# Editing a nanobody against a bacterial DUF4258 protein

The target is a bacterial DUF4258 domain-containing protein, possibly just one domain of it. All structures and binding effects here are model predictions, and experiments could disagree.

Target: MKFSKHAKDKLNLYGTTEEVLQEALRKPLYICRDYEKFSTVYIVELEGKIFSVVVKDNTIITIYRTDLNRLNSRIKSGRWNCWSCN

Starting nanobody: QVQLVESGGGSVQAGGSLRLSCAASGNTSSLAAMGWFRQGPGKEREGVASIWIRLGGTYYTDSVKGRFTISQDNAKNTIYLQMNSLKPEDTAMYFCAGRRQLGPGYLSVSSYDYWGRGTQVTVSS

Predicted starting complex, target first:
């Protein structure tokens, strides 16, 4: 899976690496589908913190800290649908 | 398949407390959310509380806010319902339920895939 330039900048911002993130993506907490942007969002845990990893066309395009209020809003509106993936 | 087994029901006087437990077994890694539902005499089954597994988001029906607390112990694949300040109108069969998705209808019966057999809670005056 490729990392965009923006995603690489986010890795530096969060003090992590492509290798660490790719390992977390093998055991995500949830996988969500964004029906507005047609992307996949992996919800992962890294060192006790929860991150959302946005993937489109086999490319990680951005990474951000998961906000439970925003996640709830996306699910409640039906924009996102999420599955547990252990 | 996921199996759900409730425990902790019983009889209590108004103002009392009870703690329900629901243990999940089987393919528990497929559970995205779990919840508690109840059905009183002559009433439809209604959602009481739900919780997002691991993420911890919670949702409550208005009539129990401030009195009931849902929680989870993921190491034991178990959720709990702490019921405080119980009222006679809380008398019902309480059911544990599980679902594979985080989607709309957090307290909707039709949104849940797996169901326990229920445990009776009776609150007397």
């Amino acid at each position: 899976m490729k990392f965009s330039k923006h995603a690489k900048d986010k890795l530096n911002l969060y003090g992590t690496t492509e290798e660490v993130l790719q390992e977390a993506l093998r055991k995500p907490l949830y996988i969500c589908r964004d029906y507005e942007k047609f992307s996949t969002v992996y919800i992962v845990e890294l060192e006790g913190k929860i991150f959302s990893v946005v993937v489109k066309d086999n490319t990680i395009i951005t990474i951000y800290r998961t906000d439970l209020n925003r996640l709830n809003s996306r699910i409640k509106s039906g924009r996102w649908n999420c599955w547990s993936c252990n | 398949q996921v199996q759900l087994v409730e425990s902790g029901g019983g009889s209590v006087q108004a103002g009392g407390s009870l703690r329900l437990s629901c243990a999940a077994s089987g393919n528990t890694s497929s559970l995205a959310a779990m919840g508690w539902f109840r059905q009183g005499p002559g009433k439809e089954r209604e959602g009481v509380a739900s919780i997002w597994i691991r993420l911890g988001g919670t949702y409550y029906t208005d009539s129990v806010k401030g009195r009931f607390t849902i929680s989870q112990d993921n190491a034991k694949n178990t959720i709990y319902l702490q019921m405080n300040s119980l009222k006679p109108e809380d008398t019902a069969m309480y059911f544990c339920a599980g679902r594979r998705q985080l989607g709309p209808g957090y307290l909707s019966v039709s949104s849940y895939d797996y169901w326990g057999r229920g445990t009776q809670v009776t609150v007397s005056s």

Numbering runs sequentially along each chain, without an antibody scheme.

In the binder's CDR1, the backbone hydrogen-bonds to target Y30 and S84. In CDR2, W52 lies against a target helix (L68, L71, N72, I75), R54 forms a salt bridge with target E45, and L55 rests on target Y30. In CDR3, L102 pairs backbones with target strand residue C82, while Q101 and Y106 hydrogen-bond to target N81 and N72, respectively.

Each round edits the best design so far and is judged against it.

## Round 1: P to G at position 104

What does a more flexible CDR3 do?

Prediction: Computed binding is essentially unchanged, and the edit is dropped. Proline only grazes target I75, K76 and G78, and glycine makes no steady contact. Binder L55 gains packing on target I50, and binder G103 a backbone hydrogen bond to target N81.

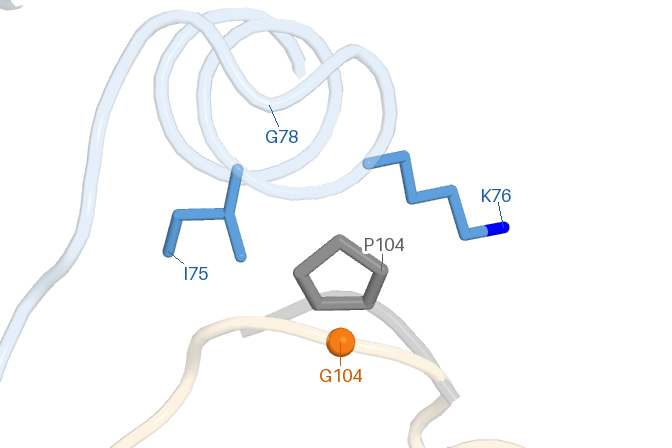
P to G at position 104 near target I75, K76 and G78, with the old side chain gray, the new orange and target residues blue. Throughout, dashed lines are the polar contacts of just the one model drawn; the discussion ignores those that don't recur across predictions.

## Round 2: R to Q at position 54

How does a neutral side chain fare here?

Prediction: The calculation disfavors it. Arginine packs on target L29 and pairs with target E45, whereas the glutamine variant has no reliable placement. Arginine's reach or charge probably matters.

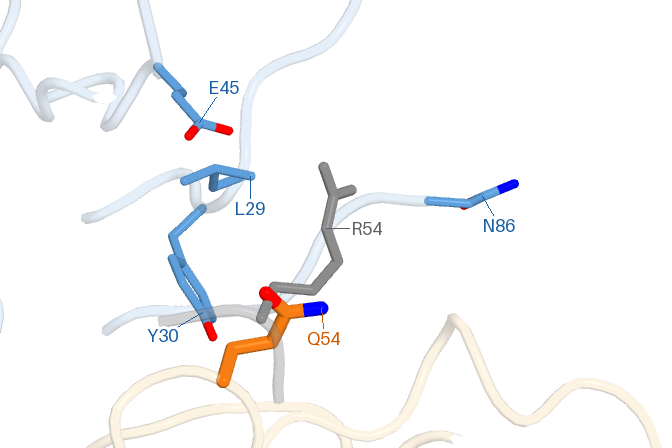
R to Q at position 54, with target L29, Y30, E45 and N86.

## Round 3: S to H at position 30, A to W at position 32

What happens with more bulk in CDR1?

Prediction: The pair comes out behind, with an uncertain binding arrangement. Binder S30 skims target S84, and binder A32 packs and hydrogen-bonds against target Y30. Crowding is plausible, though either edit could be responsible.

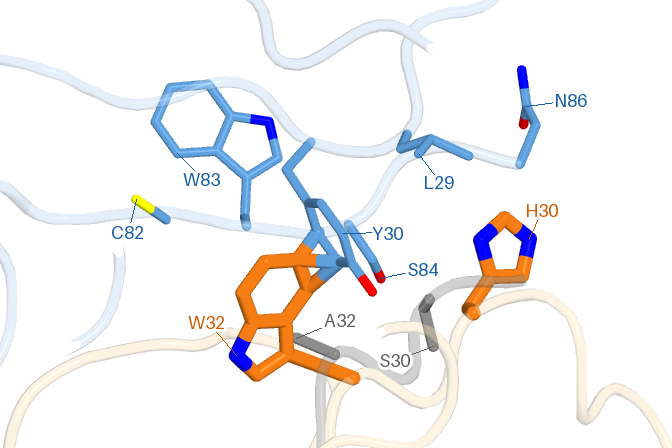
S to H at position 30 and A to W at position 32, with target Y30, W83 and S84.

## Round 4: S to R at position 29, G to H at position 103, P to G at position 104

How do these CDR1 and CDR3 edits combine?

Prediction: Computed binding goes up, and all three carry forward. Binder R29 keeps the backbone bond to target S84 but loses serine's packing on target N86. Histidine packs on target N81, which glycine only brushed, and binder L55 gains target I50. Binder G104 stays peripheral. That edit was neutral alone, suggesting the others contribute, but neither is isolated.

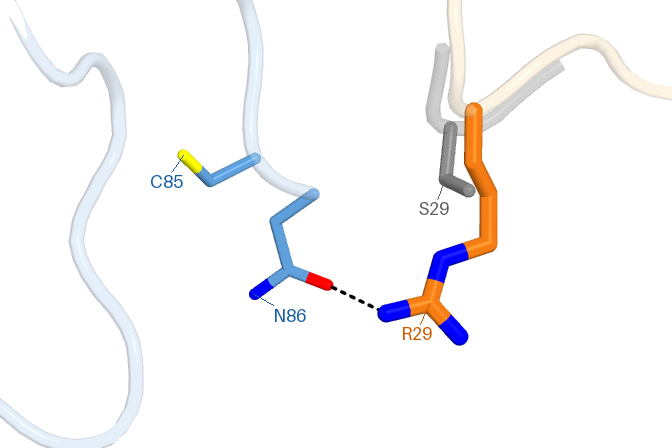
S to R at position 29, with target C85 and N86.

## Round 5: S to G at position 30

What follows from removing this small side chain?

Prediction: Computed binding goes down. Both residues make only glancing contact with target S84, and binder R29 even gains a hydrogen bond to the target N86 backbone. The contacts leave the loss unexplained.

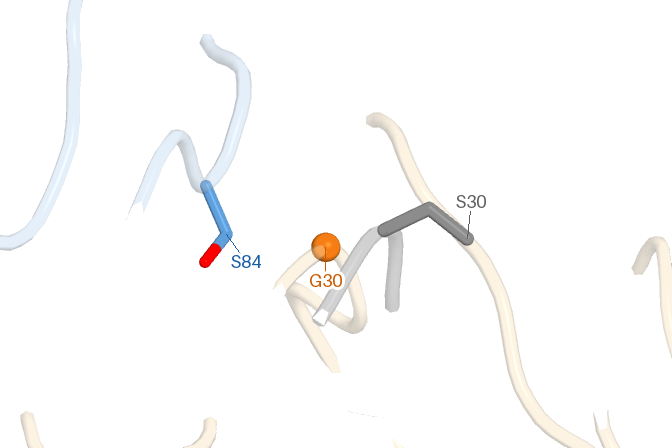
S to G at position 30, beside target S84.

## Round 6: W to V at position 52, L to F at position 55

What if one hydrophobic residue shrinks and another grows?

Prediction: The calculation strongly disfavors this and finds no dependable pose. Binder W52 covers the target helix, and binder L55 fits among target Y30, I43, I50 and L68. Valine may cover too little, or phenylalanine may not fit.

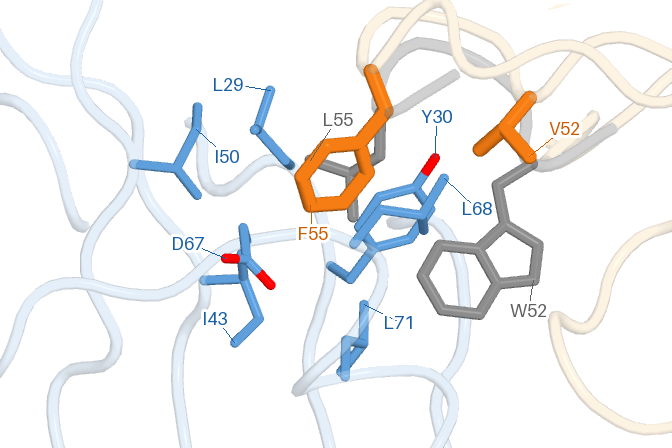
W to V at position 52 and L to F at position 55, with target Y30, I50, L68 and L71.

## Round 7: L to Q at position 55

How does a polar residue of similar size compare?

Prediction: It comes out far behind, and the complex becomes uncertain. Leucine's target neighbors, Y30, I43, I50 and L68, are largely nonpolar. Burying an amide there probably sacrifices bonds to water without replacing them.

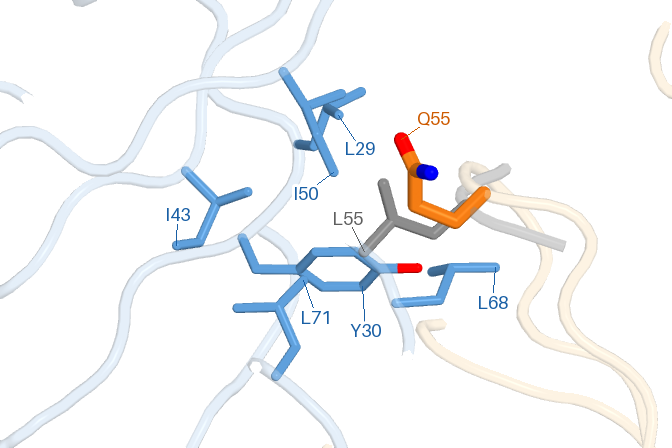
L to Q at position 55, with target Y30, I43, I50 and L68.

## Round 8: L to E at position 55, Q to Y at position 101, Y to F at position 106

What does rearranging the polar groups do?

Prediction: Computed binding falls sharply, with no trustworthy pose. Glutamate brings charge to leucine's nonpolar site, position 101 loses the amide that bonds to target N81, and position 106 loses its hydroxyl near target N72. Round 7 makes glutamate a suspect, without proving it.

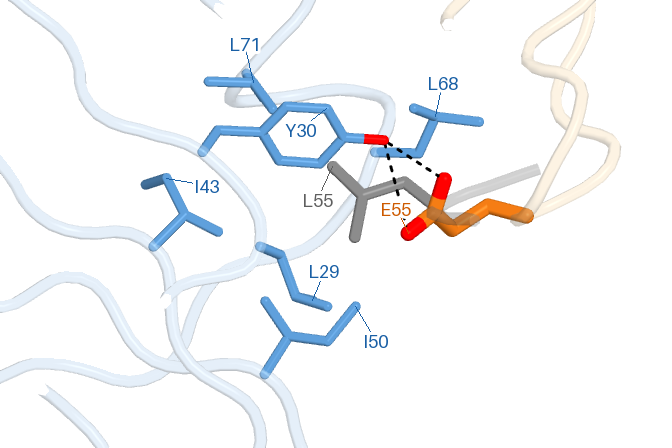
L to E at position 55, with target Y30, I43, I50 and L68.

## Round 9: R to Y at position 29, R to F at position 54, L to R at position 102

What if two arginines become aromatic and another appears in CDR3?

Prediction: The set is heavily disfavored and cannot be placed reliably. Beforehand, binder R29 bonds to target S84, binder R54 to the target L29 backbone, and binder L102 nestles among target Y30, I75 and C82. Charge may suit that last site poorly, though the effects are inseparable.

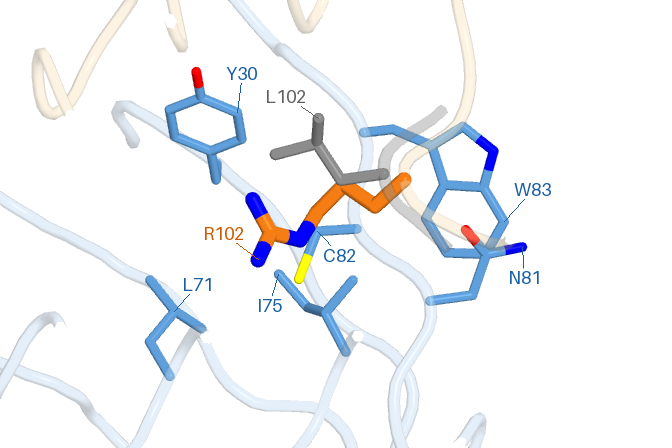
L to R at position 102, laid onto the earlier design's pose, with target Y30, I75 and C82.

## Round 10: Q to R at position 101

How does a longer, charged side chain fare?

Prediction: The calculation favors it, and it is kept. Glutamine's hydrogen bond and packing with target N81 give way to packing on target W83. Arginine's flat, positive tip often pairs well with aromatic rings, which may explain the gain.

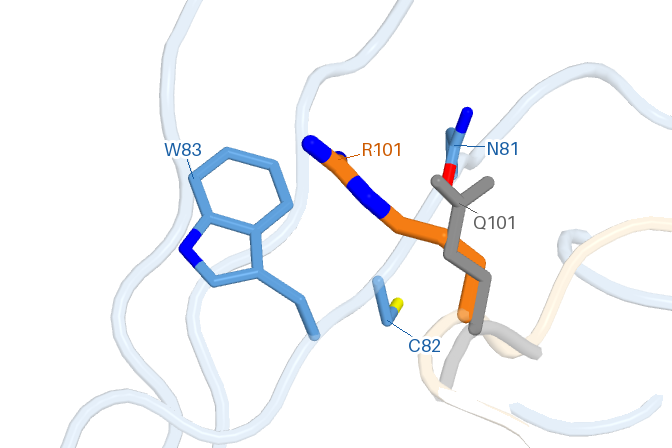
Q to R at position 101, with target N81, C82 and W83.

## Round 11: R to L at position 54, L to F at position 55

What does a more hydrophobic CDR2 do?

Prediction: Computed binding drops steeply, leaving the pose unresolved. Both original residues pack on target L29 and Y30, and binder L55 also reaches target I50. Losing arginine's polar tip or adding a rigid ring could each disturb this fit.

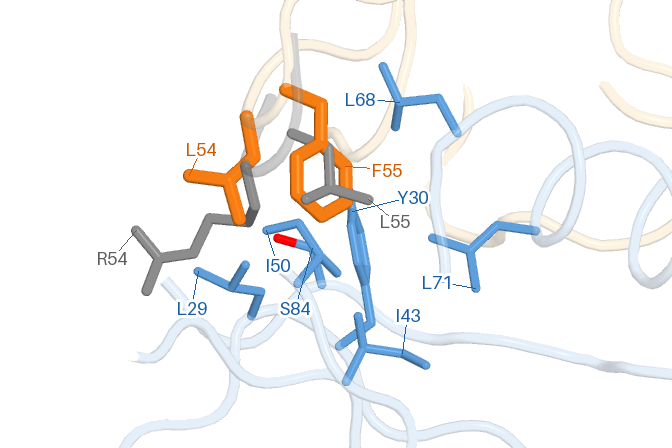
R to L at position 54 and L to F at position 55, with target L29, Y30 and I50.

## Round 12: R to K at position 29, R to Y at position 54, L to M at position 102

How do two conservative swaps fare alongside a tyrosine?

Prediction: They come out far behind, without a credible pose. Beforehand, binder R29 packs on target N86, R54 on target L29 and Y30, and L102 on target Y30, I75 and C82. Replacing R54 is suspect given round 2, but is not isolated here.

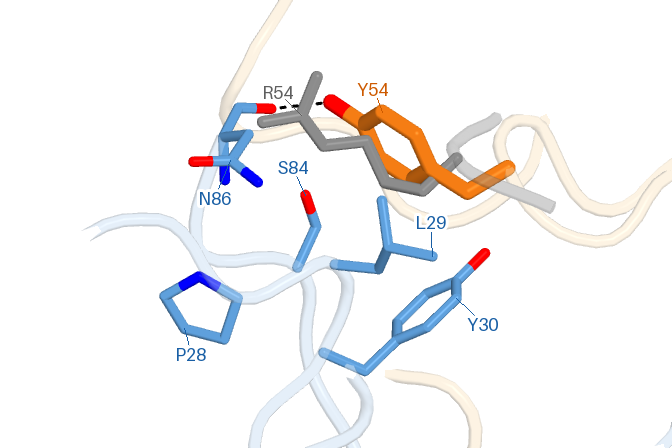
R to Y at position 54, with target L29, Y30, S84 and N86.

## Round 13: W to F at position 52

What does a smaller ring do against the helix?

Prediction: Computed binding goes down. Tryptophan packs on target L71, N72 and I75, while phenylalanine keeps only I75, so reduced coverage may be the cost in this design. Binder R54 also trades its bond to target Y30 for one to the target L29 backbone.

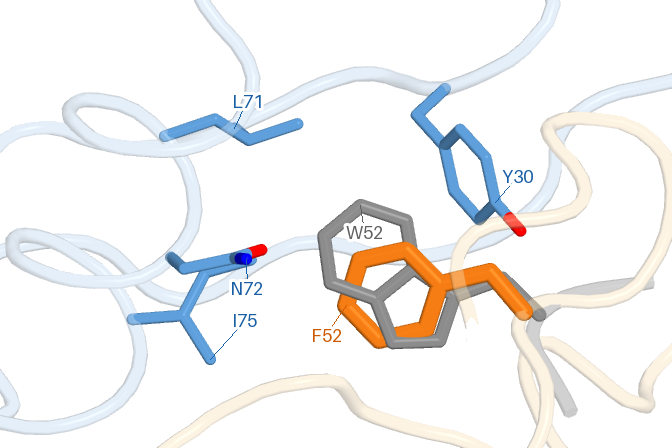
W to F at position 52, with target Y30, L71, N72 and I75.

## Round 14: R to L at position 100, R to L at position 101, G to E at position 104

What if CDR3 becomes less positive?

Prediction: The calculation disfavors the set. Position 100 stays marginal, and leucine at 101 still packs on target W83. Glutamate packs on target K76, but glycine's backbone bond with target I75 disappears. Binder W52 gains target L68, while binder R54 loses target Y30 and binder H103 its bond to target G78. The lost hydrogen bonds may outweigh the new packing.

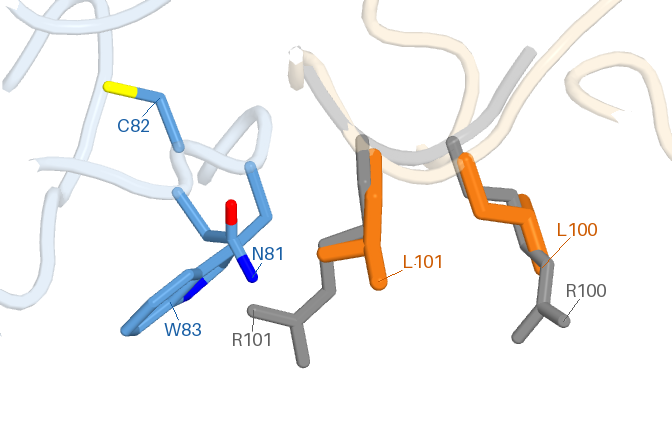
R to L at positions 100 and 101, with target N81, C82 and W83.

## Round 15: I to T at position 53

How does a smaller, polar residue compare?

Prediction: It comes out ahead and carries forward. Both residues bond to target Y30 through their backbone, while binder R54 gains a hydrogen bond to the target N86 backbone. The benefit may be indirect, through the way CDR2 sits.

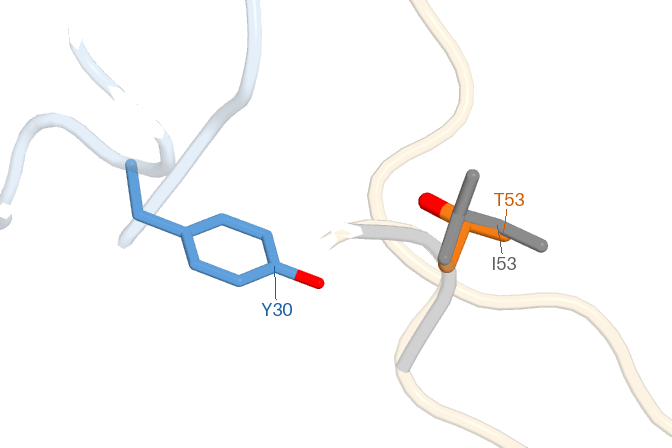
I to T at position 53, beside target Y30.

## Round 16: W to F at position 52, G to A at position 57

What does phenylalanine do alongside an added methyl group?

Prediction: Computed binding goes up, and both edits stay. Phenylalanine packs on target Y30, L71 and I75, exchanging N72 for Y30. Position 57 makes no steady contact either way. Binder L55 loses target L29, and binder Y106 loses target I75 and a hydrogen bond to target N72. Since phenylalanine alone was disfavored in round 13, A57, T53 or both may help seat the ring.

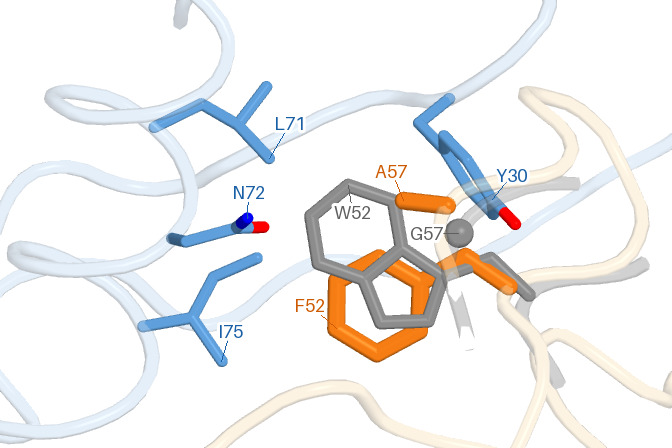
W to F at position 52 and G to A at position 57, with target Y30, L71, N72 and I75.

## What this target wants

The best design overall comes from round 16. It is far ahead of the start in the prediction, with a confidently modelled interface.

Final nanobody: QVQLVESGGGSVQAGGSLRLSCAASGNTRSLAAMGWFRQGPGKEREGVASIFTRLGATYYTDSVKGRFTISQDNAKNTIYLQMNSLKPEDTAMYFCAGRRRLHGGYLSVSSYDYWGRGTQVTVSS

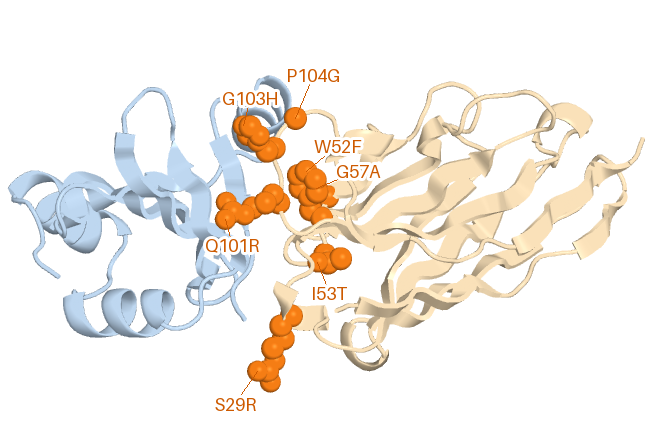
The final complex, with the target pale blue, the binder pale orange and side chains that differ from the start as orange spheres.

The predictions favor hydrophobic cover around target Y30, I50, L71 and I75: leucine at binder positions 55 and 102, and an aromatic at 52, where the preferred ring depends on the rest of the design. They favor arginine at 54, threonine at 53, and arginine at 101 against target W83. Binder H103 and G104, which arrived together, end up bonding to the backbones of target G78 and I75, and binder Y106 to that of target N72.

The calculation disfavors polar residues at binder position 55, glycine at 30 and every tested design lacking R54. Bulk at 30 and 32 and replacement of L102 also merit caution, although those edits were tried only in combination.